Antibody variants against a DUF6429 protein

A tyrosine, flanked by a histidine and a glycine, sits in a short loop of our target, a DUF6429 domain-containing protein from Pseudomonadota. What should an antibody offer such a surface?

The target sequence is: MKPGDTAQNRPKQENEGKMALDTDKIDDAALAILSLTLHYGDQIWKGVDWAITDRLHDKSLIENPRCKAKSLTLTPEGIERARAILEREFRMAE

The starting antibody Fv is: VH: EVQLVQSGAEVKKPGESLKISCKGSGYSFTMFPIGWVRQMPGKGLEWMGVISIIISDARYSPSFQGQVTISADKSITTAYLQWSSLKASDTAMYYCARPDSLTGRELEYWGQGTLVTVSS VL: DIVMTQTPLSSPVTLGQPASISCRSSQSLLKSTGYTLLSWLQQRPGQPPRLLIYKVSNRLSGVPDRFSGSGAGTDFTLKISRVEAEDVGVYYCMQISGDHPTFGGGTKVEIK

Predicted complex (target, then binder):
């Protein structure tokens, strides 16, 4: 949520019944999926919401996502974490 | 075993179109990109570009941008390199190869090559 | 484009003697993330290229230990400690640290 967000024409739809999502799990899933686009060593295609890439950057898993480049750069920690998630959650059973 | 098998040699005339193929097997095709490399007769290697199979989008080296099209068909695990109008200077050996940036073993697997000869 | 300059162009070697191939890049291959993505490829006559060394010094499985890679920044070396007949071919360095991969011009290793 951005600072200064005003309640323009978002009426009473916001209520306590909304499902809360685990953003750490969302960020892990996004990192794993984006890592399938890895190329040139540490580059991935851009393609997810800025909130997710900002959090991945805050976690030191990618470099600054707000540059002009078409690709995002994974850090060494980001590559290692992506590999771990893929192995733990996405490897086919033998 | 991981294998990349390319289509056979081509003899073409300038101005003709051509689409050559690279079929991957022995691995989950969508989990890795496919790159293309040109080798002109008696010359070295030149990177042409790469396609992300999962999102079906390609990146090209600057000298090849707009000169070729890289594409893929996931349903038959095949990547393609295509020219709309061949030039004699396109005479070369063309290789596909599989990058693996997660391990850093970039281009561990190569196709056998497709020789393209363009002459009038 | 990062220009990769290999020397020598040709390296005729007596069987059992060492060979050394130099690769120099036009700018540092060390990324701010700590990666140096420099590889060495071998192309035997009539064959596709084959990956030998990745990340400067890591031998691919099945590559004999007589091959070794070293270097940092802009200067990299491939050494063959004792050249064998099967080592004849052209060797290329390849960088992946820039906007797209580029290759050195190649060094032909041959038995004299």

Numbering is sequential along each chain, and antibody residues are marked heavy or light. All structures are computed, and each edit's effect is inferred from a score of the predicted interface, with nothing measured. Each round is compared with the baseline, the best design so far.

What comes of light L37->V with light I96->M, when the start cannot be placed reliably enough to assign contacts? The score is about level, and the start remains the baseline. These hydrophobic swaps leave the placement unresolved.

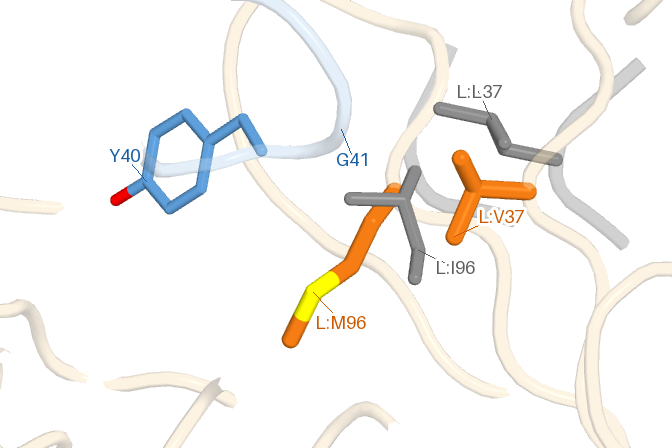
Light I96->M and L37->V are shown near target Y40 and G41, with old side chains gray, new ones orange and target residues blue. Throughout, dashed lines are the polar contacts of just the one model drawn; the discussion ignores those that don't recur across predictions.

How about heavy S101->W with light N58->D, adding bulk and charge where contacts are unknown? The pair is inferior by the score and is dropped. No dependable structure explains why.

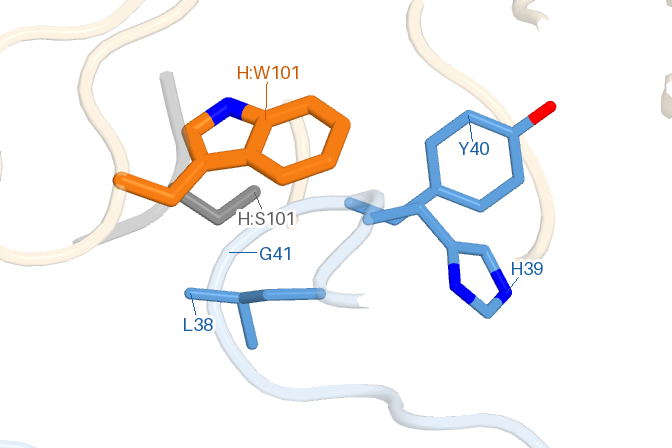
Heavy S101->W is shown with target L38 through G41.

Does light I96->M matter alone, its neighbors still unknown? It makes no appreciable difference and is not kept. The complex stays uncertain.

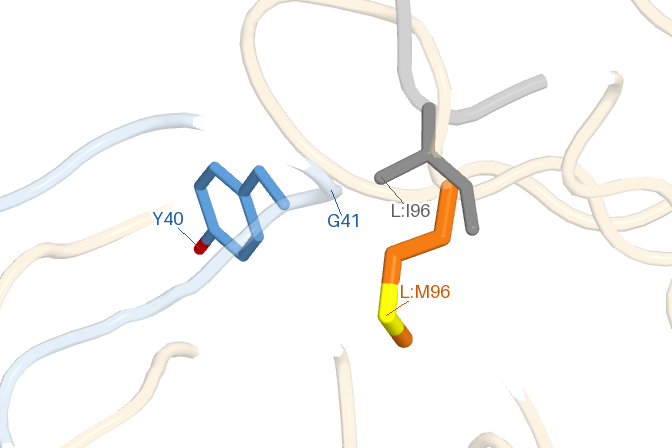
Light I96->M is shown with target Y40 and G41.

What if heavy I54->A trims one loop while heavy T103->E charges another, again without known contacts? By the score this is inferior, so the start stays. With no settled arrangement, neither edit can be blamed.

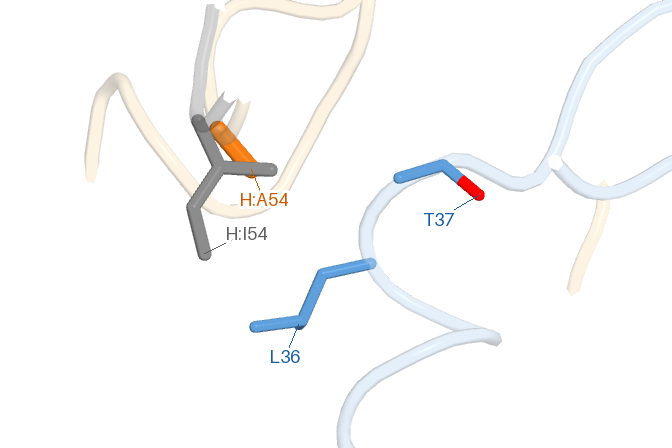
Heavy I54->A is shown with target L36 and T37.

What about enlarging two residues with no assigned partners, through light S32->H and Y35->W? The variant roughly ties and is set aside. The larger rings bring no trustworthy placement.

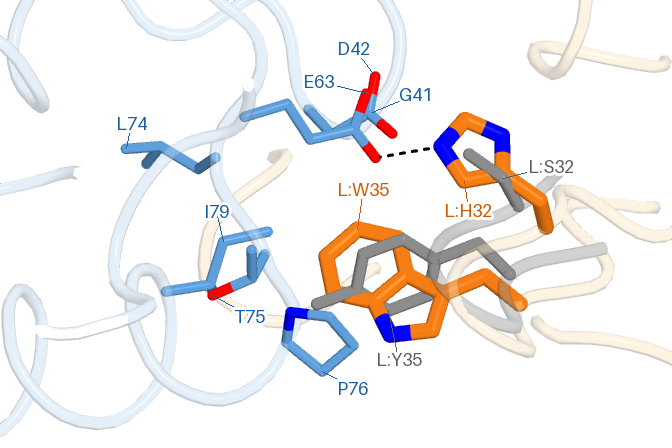
Light Y35->W and S32->H are shown with target residues including D42, E63, P76 and I79.

How do heavy I54->L and S101->F fare, also at positions of unknown contact? They prove inferior and are discarded. The geometry remains too doubtful to supply a reason.

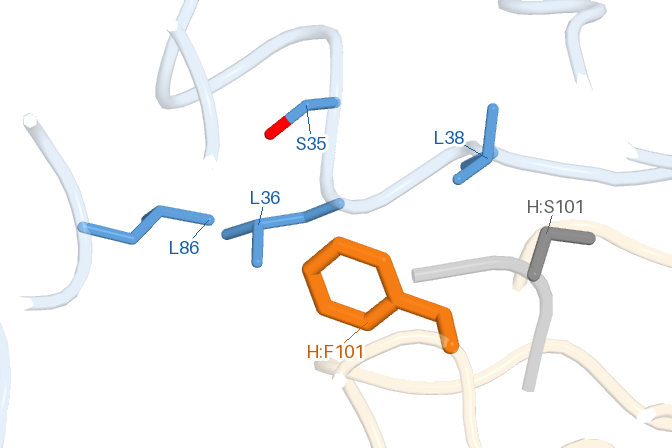
Heavy S101->F is shown near target S35, L36, L38 and L86, with the old binder laid onto the new pose.

What happens when two leucines without assigned contacts change, in heavy L102->R and light L37->F? The pair is superior by the score and becomes the baseline. Contacts can now be read: heavy R102 hydrogen-bonds to the backbone of target S35 and lies against target L38, while light F37 rests on target G41 and D42. Arginine's long stem and polar tip may suit this helix end, and a flat ring may suit the loop, but their contributions cannot be separated.

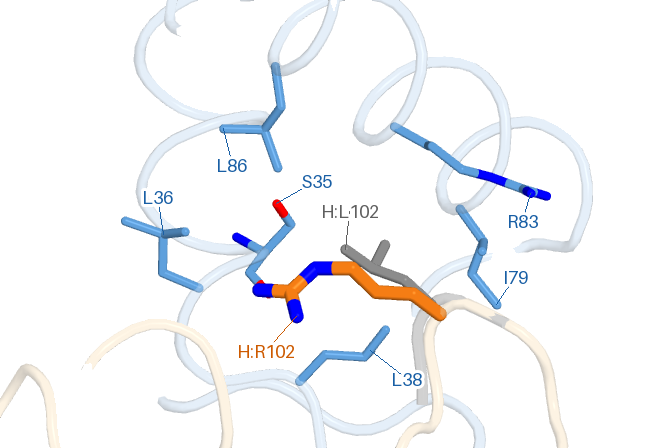
Heavy L102->R is shown with target residues including S35, L36 and L38.

Heavy S101 nestles against target L38, H39 and G41, hydrogen-bonding to the glycine's backbone. What does heavy S101->M do? It is far inferior and is rejected. The complex loses its defined arrangement, suggesting that this spot needs a small polar residue, which also fits the earlier tryptophan and phenylalanine pairs.

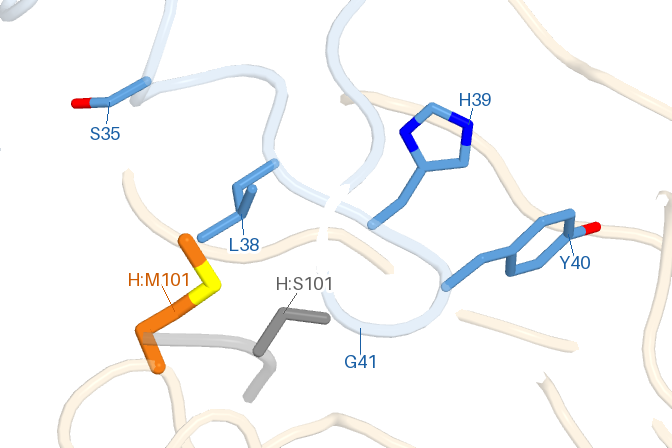
Heavy S101->M is shown near target S35 and L38 through G41, with the variant laid onto the earlier pose.

Light K31 forms a salt bridge with target D42, and light F37 covers target G41 and D42. What follows from light K31->H with F37->N? The score hardly moves, so the baseline stands. Light H31 hydrogen-bonds to target D42, while light N37 finds no steady partner. Light G98 gains a backbone bond with target Y40, but heavy E106 loses its bond to target G41, and light S32 and T33 lose contacts with target E63. Gains and losses may cancel.

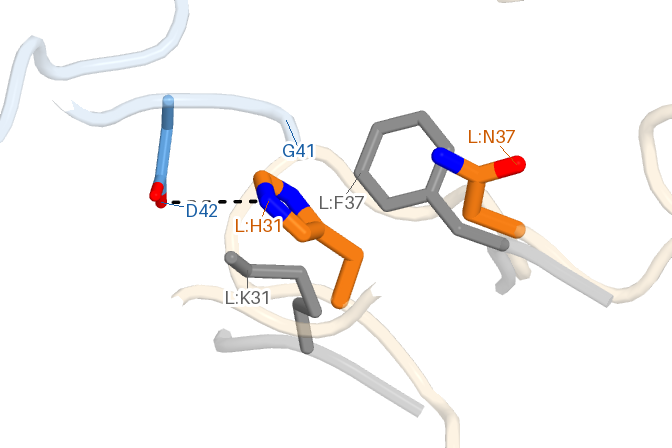
Light K31->H and F37->N are shown near target G41 and D42, with the old binder laid onto the new pose.

Heavy M31 touches target L36, and heavy D57 lies against target W45 and hydrogen-bonds to it. How do heavy M31->Y and D57->Y compare? The score rates them inferior, and neither is kept. Placement becomes unreliable, perhaps because the rings crowd the interface or the aspartate's bond is missed.

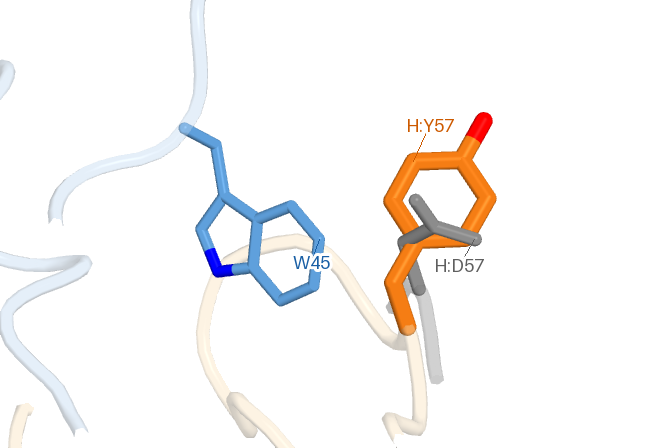
Heavy D57->Y is shown with target W45.

Heavy P33 grazes target L38, while heavy R102 engages target S35 and L38. What of heavy P33->G with R102->Y? This variant is far inferior, and the baseline holds. No clear complex emerges; a looser loop or the loss of arginine's hydrogen bond could be responsible.

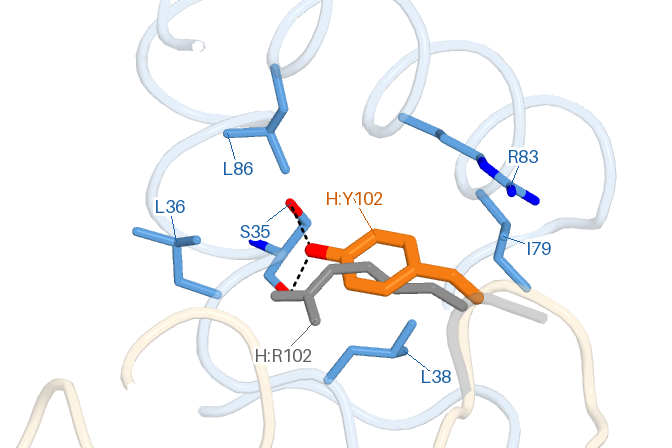
Heavy R102->Y is shown with target residues including S35, L36 and L38.

Heavy S52 sits against target W45. What does heavy S52->D bring? The result is inferior by a wide margin and is dropped. The antibody no longer settles reliably, plausibly because burying a charge beside the indole ring is costly.

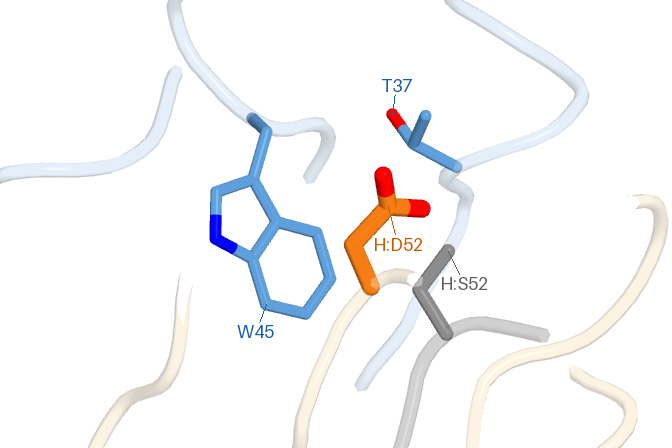
Heavy S52->D is shown with target T37 and W45.

And heavy S52->G, removing that same side chain from beside target W45? It scores about the same and is not adopted. Glycine only brushes the ring, but heavy D57 gains a salt bridge and heavy A58 a backbone hydrogen bond with target K70, while heavy R59 bonds to target H39. Being small and neutral seems to matter more here than having a hydroxyl.

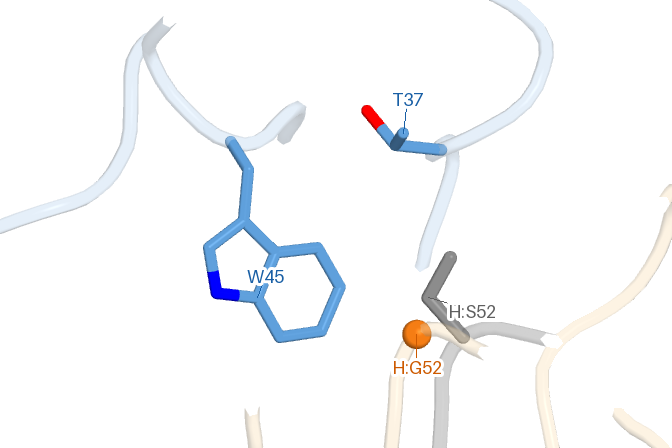
Heavy S52->G is shown with target T37 and W45.

Heavy P33 skims target L38, and light I96 leans on target Y40. Where do heavy P33->V and light I96->M take us? To a far superior score and a new baseline. Heavy V33 meets target H39, and light M96 stays against target Y40, which light H100 leaves. Heavy S52 adds contact with target T37, and light T33 bonds to target D42. The two nonpolar side chains may fit the loop's rings more closely. Methionine alone changed little earlier, but in a poorly placed antibody, so valine cannot take sole credit.

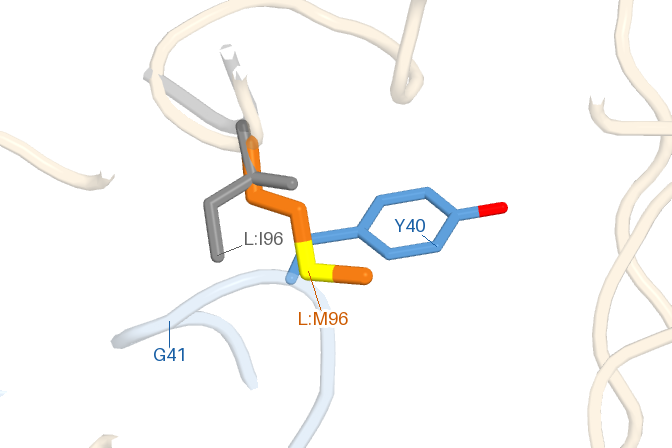
Light I96->M is shown with target Y40 and G41.

Light Y35 lies across target P76 and I79 on a helix. What is the effect of light Y35->S? It is superior by the score and is carried forward. Serine scarcely reaches target P76, and light T33 loses hydrogen bonds to target D42 and E63. These losses do not explain the gain, though less bulk might ease the fit.

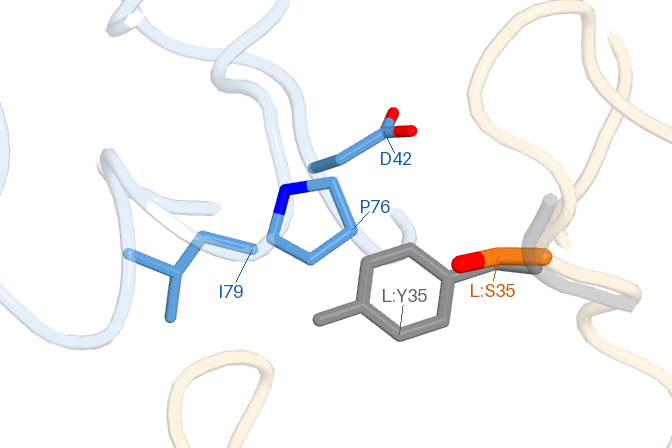
Light Y35->S is shown with target D42, P76 and I79.

Heavy R102 still holds target S35 and L38, and light P101 touches target Y40. How does heavy R102->E with light P101->L turn out? Far inferior, leaving the baseline in place. Light L101 retains the tyrosine contact, but heavy E102 has no stable partner. Heavy V33 gains target T37, while heavy V50 loses target Y40 and heavy S101 loses target H39. Glutamate cannot donate arginine's hydrogen bond, a plausible cause, although the leucine may contribute.

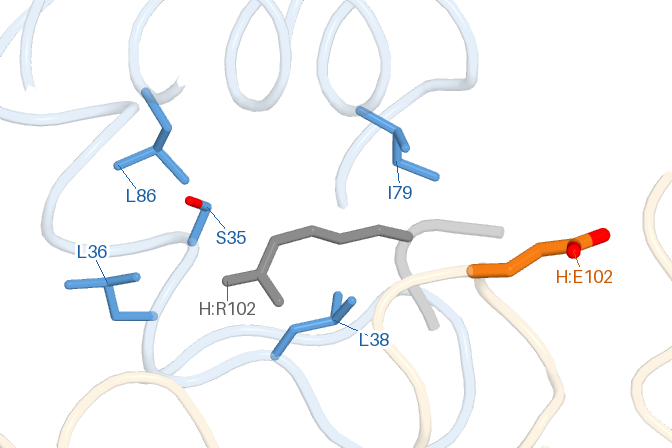
Heavy R102->E is shown with target residues including S35, L36 and L38.

Heavy I55 contacts target T37 and W45. Heavy R59 lies along target W45 and K70, hydrogen-bonding to target H39, S71 and the K70 backbone. What do heavy I55->S and R59->M yield? By the score they are far inferior, and both are declined. Heavy S55 hardly reaches target T37, and heavy M59 keeps only target W45. Bonds from heavy D57 to target W45 and light G98 to target Q43 also vanish. Lost hydrophobic cover and lost polar links may both count.

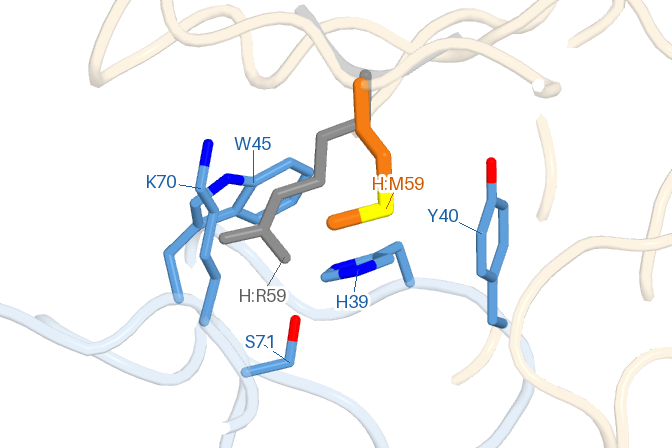
Heavy R59->M is shown with target H39, Y40, W45, K70 and S71.

The best design overall carries heavy P33->V and L102->R with light Y35->S, L37->F and I96->M. It is far superior to the start by the score, and its interface is confidently predicted.

Its sequence is: VH: EVQLVQSGAEVKKPGESLKISCKGSGYSFTMFVIGWVRQMPGKGLEWMGVISIIISDARYSPSFQGQVTISADKSITTAYLQWSSLKASDTAMYYCARPDSRTGRELEYWGQGTLVTVSS VL: DIVMTQTPLSSPVTLGQPASISCRSSQSLLKSTGSTFLSWLQQRPGQPPRLLIYKVSNRLSGVPDRFSGSGAGTDFTLKISRVEAEDVGVYYCMQMSGDHPTFGGGTKVEIK

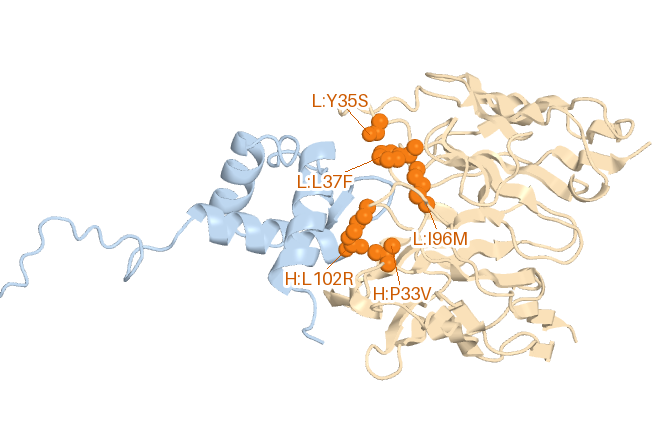
The final complex is shown with the target pale blue, the binder pale orange and side chains that differ from the start as orange spheres.

So what does this target want? The predictions favor nonpolar surroundings for target Y40, supplied by heavy V50, light M96, light P101 and heavy W47, which also hydrogen-bonds to it. Alongside, they favor valine at heavy 33 against target H39, a small polar residue at heavy 101 for the target G41 backbone, and arginine at heavy 102 for the target S35 backbone. Around target W45, they favor a small neutral residue at heavy 52, hydrophobic heavy I55, and hydrogen-bonding heavy D57 and R59.

Light K31 and F37 meet target D42 but appear replaceable as a pair, and serine is preferred to tyrosine at light 35. The predictions argue most directly against bulk at heavy 101 and negative charge at heavy 52 and, from paired edits only, against giving up heavy R59 or R102.